User: The target is futalosine hydrolase from Desulfoluna.

Target sequence: MSPILILAAVHAELAPMLARLDSPEPMNIAGRTAFTATMGNKKLIALVGGPGAVNTAQALTAAIEHLSPSLIVQTGCAGGFAEAGVSVGDVAVATEEIDIHMGLEADTEEKSVRLAPLPFALMERNGKEYRHRFLLDRDLAGDAMAAIRNRGLSGFHLHKGSFVSGSTITATQARAKSLFTLYCPVMESMEGAAAAHIALHYGIPFLEIRGASNLVGARNRDAWNLPLAFENSCACLMAVLQETM

Starting binder: MTEQQLAEILWLVVLAIPDDKEDPRSPEMIESAKKMIAQFVEPGDENYDKVLQMYKDFAEEYAKENS

Modelled complex:
Amino acid sequence: MSPILILAAVHAELAPMLARLDSPEPMNIAGRTAFTATMGNKKLIALVGGPGAVNTAQALTAAIEHLSPSLIVQTGCAGGFAEAGVSVGDVAVATEEIDIHMGLEADTEEKSVRLAPLPFALMERNGKEYRHRFLLDRDLAGDAMAAIRNRGLSGFHLHKGSFVSGSTITATQARAKSLFTLYCPVMESMEGAAAAHIALHYGIPFLEIRGASNLVGARNRDAWNLPLAFENSCACLMAVLQETM
Amino acid sequence: MTEQQLAEILWLVVLAIPDDKEDPRSPEMIESAKKMIAQFVEPGDENYDKVLQMYKDFAEEYAKENS
Repeated sequence: MSPILILAAVHAELAPMLARLDSPEPMNIAGRTAFTATMGNKKLIALVGGPGAVNTAQALTAAIEHLSPSLIVQTGCAGGFAEAGVSVGDVAVATEEIDIHMGLEADTEEKSVRLAPLPFALMERNGKEYRHRFLLDRDLAGDAMAAIRNRGLSGFHLHKGSFVSGSTITATQARAKSLFTLYCPVMESMEGAAAAHIALHYGIPFLEIRGASNLVGARNRDAWNLPLAFENSCACLMAVLQETM
Repeated sequence: MTEQQLAEILWLVVLAIPDDKEDPRSPEMIESAKKMIAQFVEPGDENYDKVLQMYKDFAEEYAKENS
């Protein structure tokens, strides 16, 4: 039975799901902590991949080669874009992943986040070239949205849209506004573009669901709510796992 | 908790620190770290003290590298 692989950067992002599963058992995949469990007739592997693109690429590649998963789901927290209507505690399903640090630096104003596209593809699959944007499976994302809505969860809003991934965490409102102007994203994280890239490389269905722990912009640590983001993303993830695949 | 889990909590605490302008050793930053750790581990738990000490060690090393 091919497992569903649930990927998050740190254990805390998986902890609410692990607490709801029946007797998850620890395991090791290429030096990474993981947990195996069943949910109904589904085999789940929850993988702690580490933060950032390099950790994600290593962890996911190793897990794919070892387990041959039927579905990969990236989960965890993210920064929500207030201009997209995201509030702390809201959840989003990604329709696209955008690597905001992959490109040619524009020779314009110093505060611009604009990057020109690379003159070469980073990946090609089935005749489609990928540079810094990874368009995700619309039907899979739509099915996930429907599953979550049918569950009737309350206390937060559900969004879908583009996610941006980078190797920095935005610290200013000016950068937040620039990213929104350029990409109209709903979420910012550090892993999603790498996970999407690897999953597409192997041709494995990929879904990304994240909870907003904070708003993108000036970092105000007192306004962050990590436990709420973990709990709400987990609730949405569990809804998807029960109704799809 | 495992050492990896403690290190991950430290990462989350450090991630939420504003910008590089503030001294991570300051009383204000230590109090902020305590509040963040408390989101994952109850004060009085030995793991809380472990993560808090790990933060203080990080703050000292950070100061050496950026002095």

Model: All structures and effects on binding here are computed predictions, with nothing measured experimentally.

User: What does E8I/S32D do in the first round?

Model: E8I/S32D ranks worse than the start. Binder E8 originally touches target V10 and hydrogen-bonds to the H11 backbone, while binder S32 hydrogen-bonds to target R221. The variant cannot be placed reliably, so its contacts are unknown. Isoleucine's side chain cannot hydrogen-bond, but either substitution could be responsible.

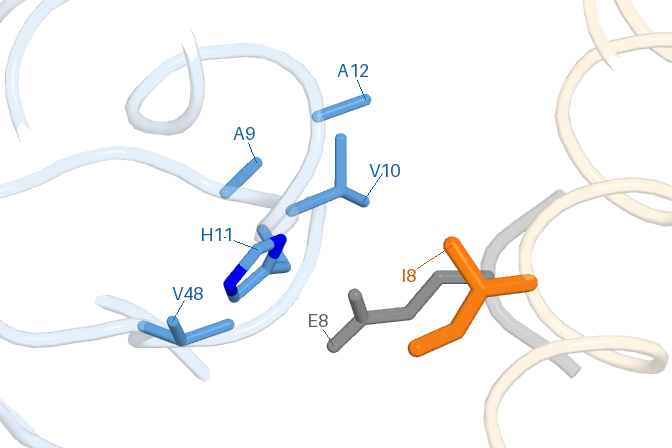
E8I near target V10, H11 and A12, with the old side chain gray, the new one orange and target residues blue. Dashes in these pictures mark polar contacts in a single prediction; the description keeps to bonds found in a majority of the models.

User: What about W11S/L15W?

Model: Predicted binding is reduced. In the binder's first helix, W11 lies against target V10 and P51, and L15 against target I169 and W224. No dependable arrangement emerges afterward. Serine may give up too much nonpolar surface, or tryptophan may crowd position 15.

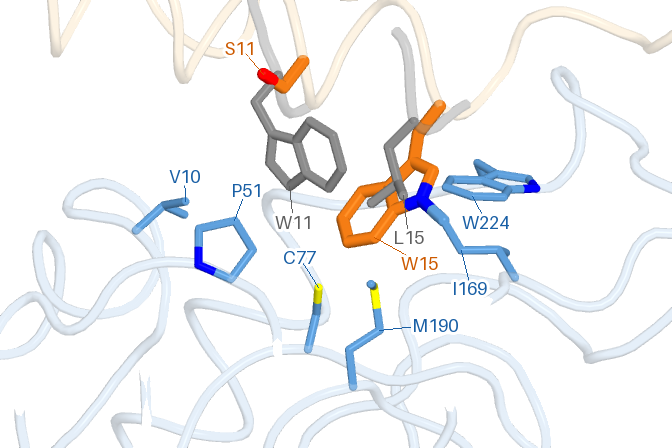
W11S/L15W with target V10, P51, I169 and W224.

User: And L12H/M29I?

Model: This pair ranks worse. Binder L12 contacts target V10, and binder M29, in the second helix, only grazes target R221. The new complex is too uncertain to read, though polar histidine may be a poor partner for valine.

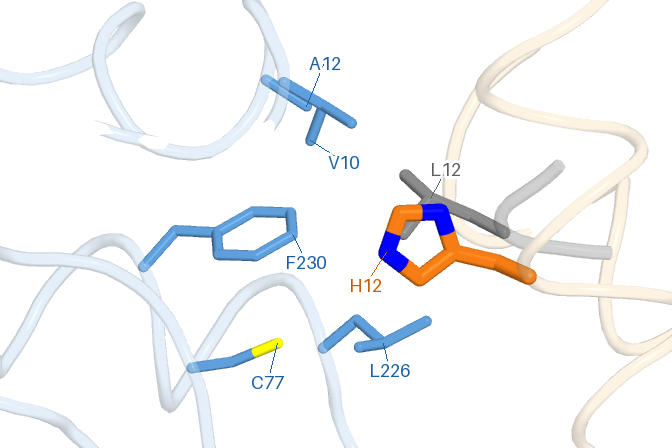
L12H with target V10, C77, L226 and F230.

User: How does E8D/Q39M fare?

Model: Predicted binding is essentially unchanged. Binder D8 keeps the contact with target V10 and the bond to the H11 backbone, so a shorter acid seems sufficient. Binder M39 rests against target P227, as glutamine does. Neither substitution is kept.

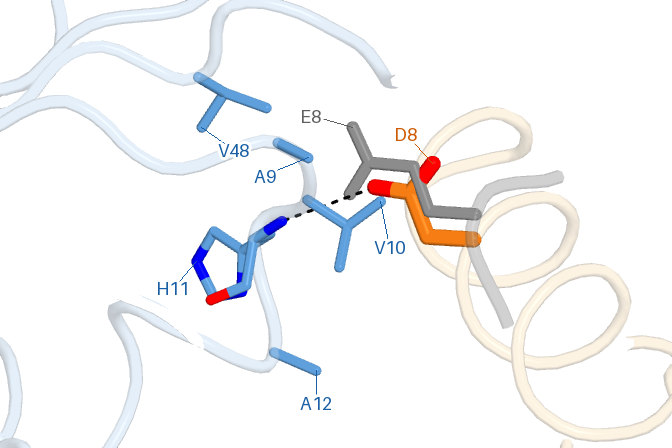
E8D beside target V10 and H11.

User: What happens with L12I alone?

Model: It ranks about level with the start and is set aside. Where leucine meets target V10, isoleucine only brushes V10 and L226, and binder L15 loses contact with target W224. These looser contacts carry no evident cost.

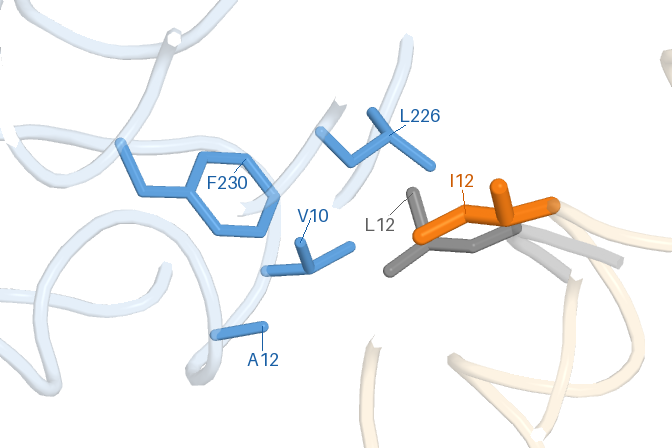
L12I among target V10, A12, L226 and F230.

User: And L15F?

Model: The ranking holds steady, so L15 stays. Phenylalanine meets the same target residues as leucine, I169 and W224, suggesting that this nonpolar patch accepts a ring without rewarding it.

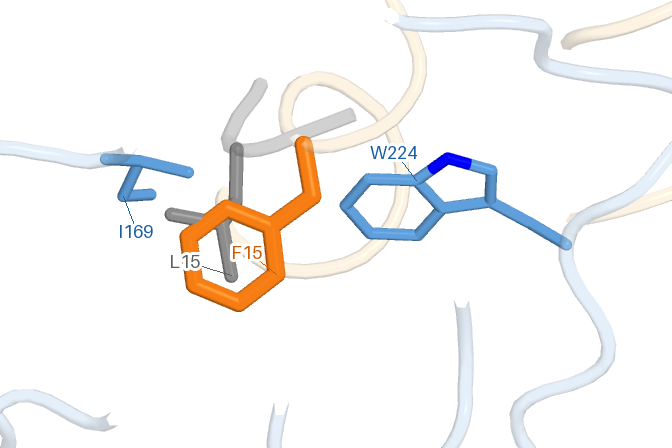
L15F with target I169 and W224.

User: What does W11F/K21E do?

Model: It makes no appreciable difference to predicted binding and is not retained. Binder F11 keeps target P51 but loses V10, so a smaller ring appears adequate. Binder loop position 21 has no lasting target contact with either charge.

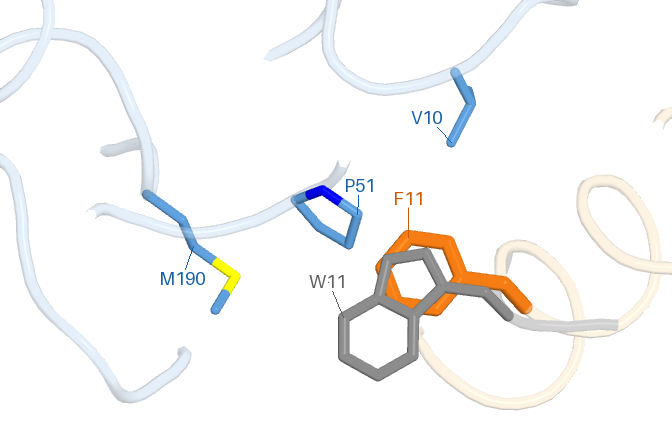
W11F near target V10, P51 and M190.

User: How about Q5N/W11T?

Model: That variant ranks worse. At the start, binder Q5 touches and hydrogen-bonds to target H11, while binder W11 covers target V10 and P51. The variant's placement is uncertain. As with serine, losing the ring at 11 is a plausible cause, though neither case isolates it.

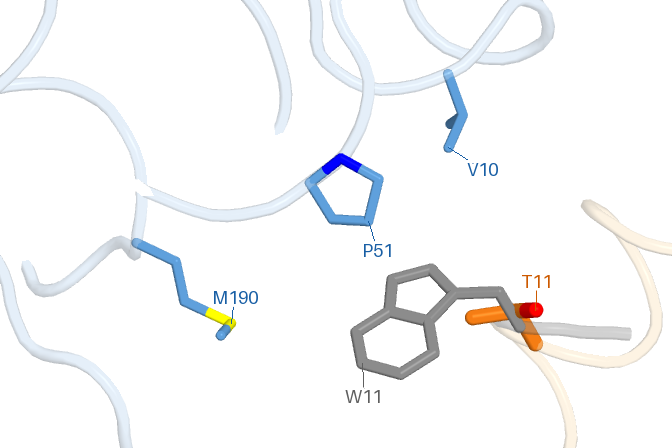
W11T with target V10, P51 and M190.

User: What comes of T2D/Q4E?

Model: The rank is about the same. Neither original residue contacts the target steadily; afterward binder D2 still does not, and E4 just skims target T33. Binder E8 and Q39 gain bonds to the target backbone, while binder L15 loses target W224. The start remains the best design so far.

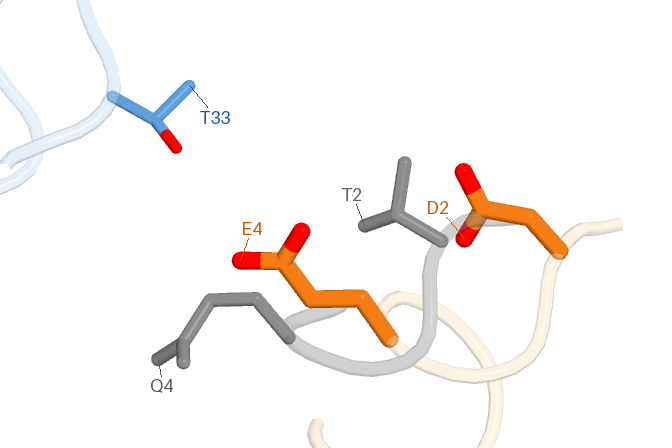
T2D/Q4E with target T33.

User: And E8K/Q39V?

Model: Predicted binding is reduced. The substitutions replace binder E8, which bonds to the target H11 backbone, and binder Q39, which meets target P227. No trustworthy structure shows what follows. Backbone NH groups generally suit an acid better than lysine, which would fit the tolerance of D8, but Q39V may contribute.

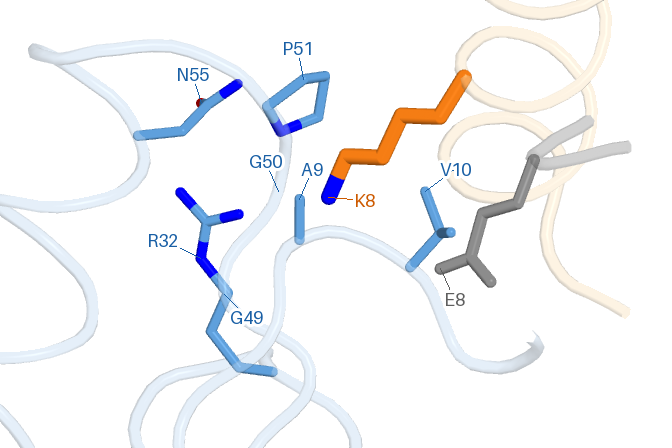
E8K with target V10, R32, P51 and N55.

User: What is the result of W11Y/N47D?

Model: W11Y/N47D ranks better and becomes the best design so far. Binder Y11 contacts target V10 and P51 just as tryptophan does, while position 47, in the binder's third helix, has no stable target contact before or after. Tyrosine preserves an aromatic face, but the contacts do not explain the gain.

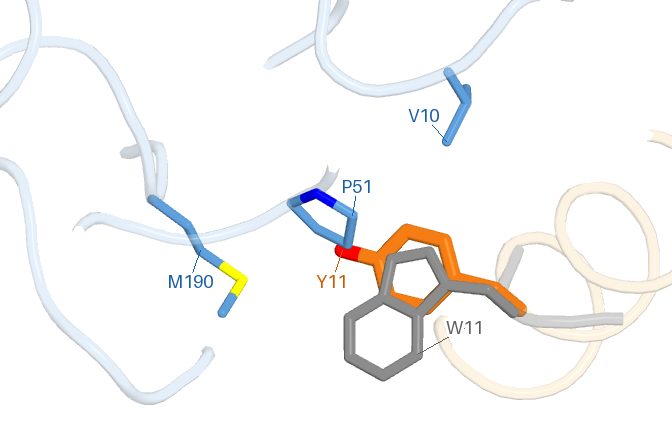
W11Y beside target V10, P51 and M190.

User: On that background, what does L12F/I17E do?

Model: Predicted binding is greatly improved, and both substitutions carry forward. Binder L12 by now touches target V10, L226 and F230; F12 keeps these and also reaches C77. In the binder's loop, E17 retains the backbone hydrogen bond to target R219 and adds a salt bridge to R221.

Binder E8 also gains contact with target H11 and a bond to the A12 backbone, and target R221 trades its contact with binder P18 for a bond to the binder's V13 backbone. Fuller hydrophobic packing and charge pairing probably help, but their shares cannot be separated.

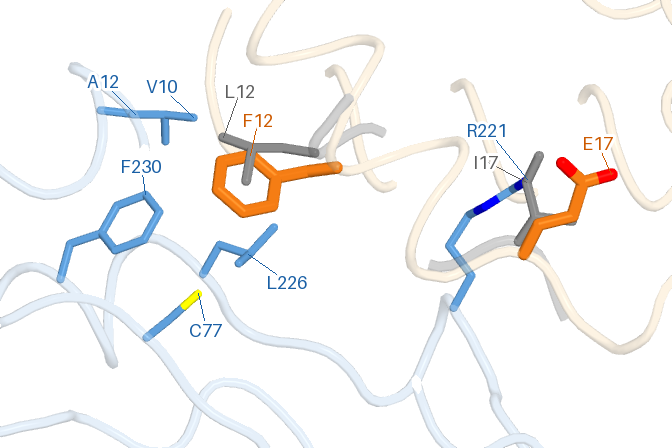
L12F/I17E with target V10, C77, R221, L226 and F230.

User: How does S32N/F40V compare?

Model: It ranks far worse than the best design so far. In the binder's second helix, N32 loses serine's hydrogen bond to target R221. Binder F40 lies against target L226 and F230, whereas valine scarcely reaches L226. Binder E8 also loses its new contacts. Both the polar and the nonpolar losses could matter.

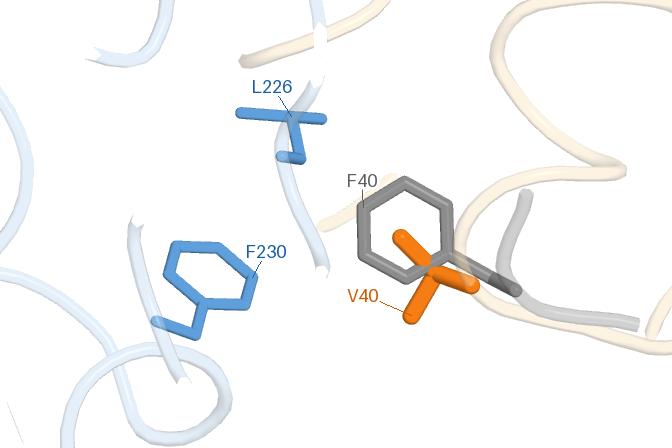
F40V with target L226 and F230.

User: What about Q5I/Q39K?

Model: Predicted binding is sharply reduced. Binder I5 meets target H11 more fully than glutamine does. Binder K39 still touches target P227, but bonds to the backbone of D222 and W224 instead of W224 and L226. Elsewhere, binder Y11 loses target V10 and P51, and binder F12 loses target C77. That lost packing may outweigh a new salt bridge from binder D19 to target R219.

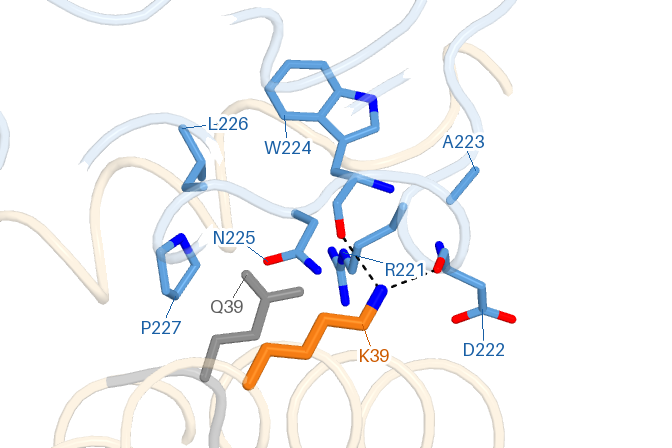
Q39K with target D222, W224, L226 and P227.

User: And Y11R/V13F?

Model: This design ranks much worse. Binder R11 loses tyrosine's contacts with target V10 and P51 and finds no steady replacement. Binder F13 keeps the backbone bond to target R221, but leans on V10 and L226 instead of that arginine. The binder shifts, its F12 losing target C77 and its E8 the bond to target A12. Removing one ring and adding another may together unseat the helix.

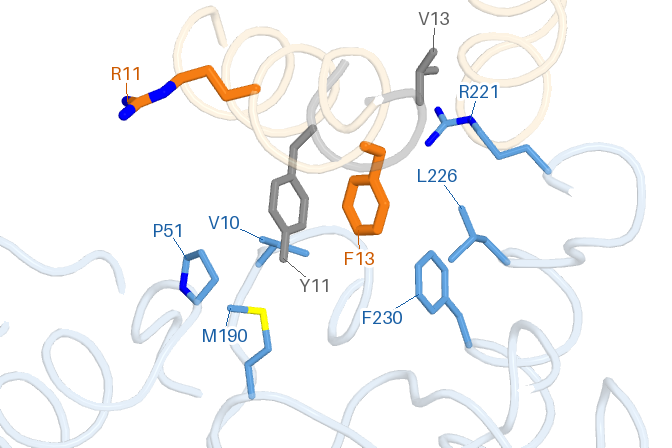
Y11R/V13F with target V10, P51, R221 and L226.

User: What does E17W/A33H give?

Model: A large reduction in predicted binding. Binder W17 keeps the backbone bond to target R219 but cannot form the salt bridge to R221. Binder H33 hydrogen-bonds to that arginine, which alanine hardly reaches, yet the backbones of binder V13 and M29 lose their bonds to it. The new bond apparently cannot replace the old network.

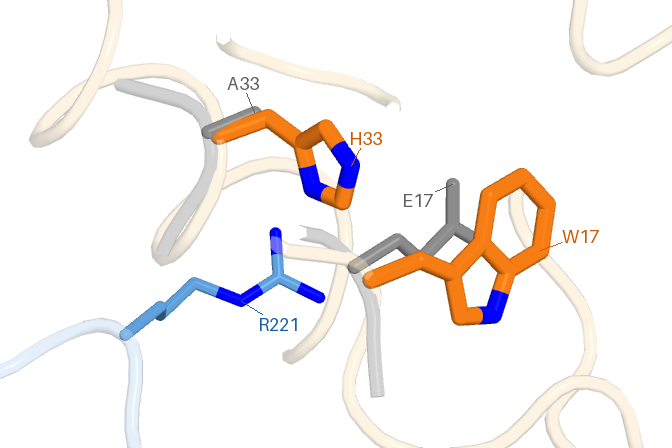
E17W/A33H around target R221.

User: How about Q5R/E8V?

Model: It ranks far worse. Beforehand, binder Q5 only grazes target H11, while binder E8 touches target V10 and H11 and bonds to the backbone of H11 and A12. The variant has no reliable placement. Losing the acid is the likelier cause, in line with E8I and E8K, though each comes with another substitution.

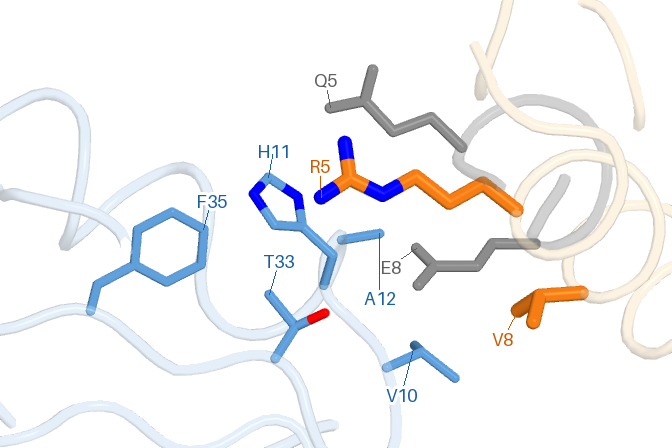
Q5R/E8V with target V10, H11 and A12.

User: What happens with V13L?

Model: Predicted binding is improved, and V13L is kept. Binder L13 retains the backbone bond to target R221 but no longer nestles against it. Binder S32 gains a hydrogen bond and K35 a salt bridge to target D222, and binder Y55 gains a hydrogen bond to target R221. Leucine may therefore act indirectly, adjusting how the binder's helices sit together.

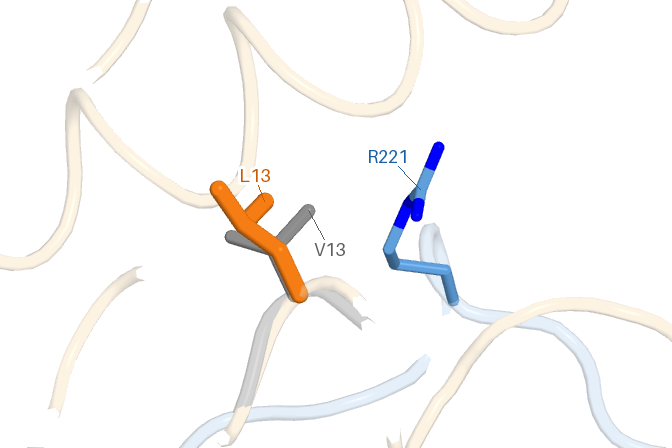
V13L beside target R221.

User: Which design is best overall?

Model: The one carrying W11Y/L12F/V13L/I17E/N47D, which ranks far better than the start and has a confidently predicted interface.

Its sequence is: MTEQQLAEILYFLVLAEPDDKEDPRSPEMIESAKKMIAQFVEPGDEDYDKVLQMYKDFAEEYAKENS

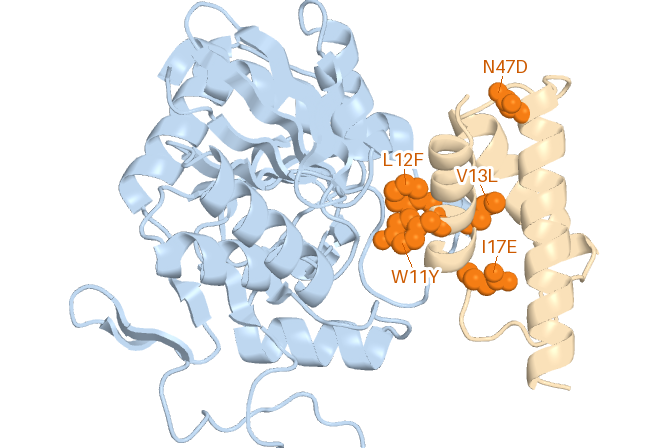
The whole final complex, with the target pale blue, the binder pale orange and the side chains of W11Y/L12F/V13L/I17E/N47D as orange spheres.

User: What does this target want from a binder?

Model: The predictions favor a hydrophobic face flanked by polar anchors. On the binder's first helix, that means an acid at 8 for the target H11 and A12 backbone, an aromatic ring at 11 for target V10 and P51, and phenylalanine at 12 for target V10, C77, L226 and F230. Leucine or phenylalanine at 15 covers target I169 and W224, while binder M36 and F40 extend the nonpolar surface around target L226.

Around target R221 and D222, they favor binder E17, S32, K35 and Y55 as polar partners, with leucine over valine at 13. Binder Q39 adds bonds to the nearby target backbone.

They disfavor designs with nonpolar or positive residues at 8, small polar residues or arginine at 11, histidine at 12, valine at 40, or tryptophan in place of the acid at 17. Those warnings all come from paired substitutions, so individual blame is inferred. A new contact is best judged alongside whatever it displaces.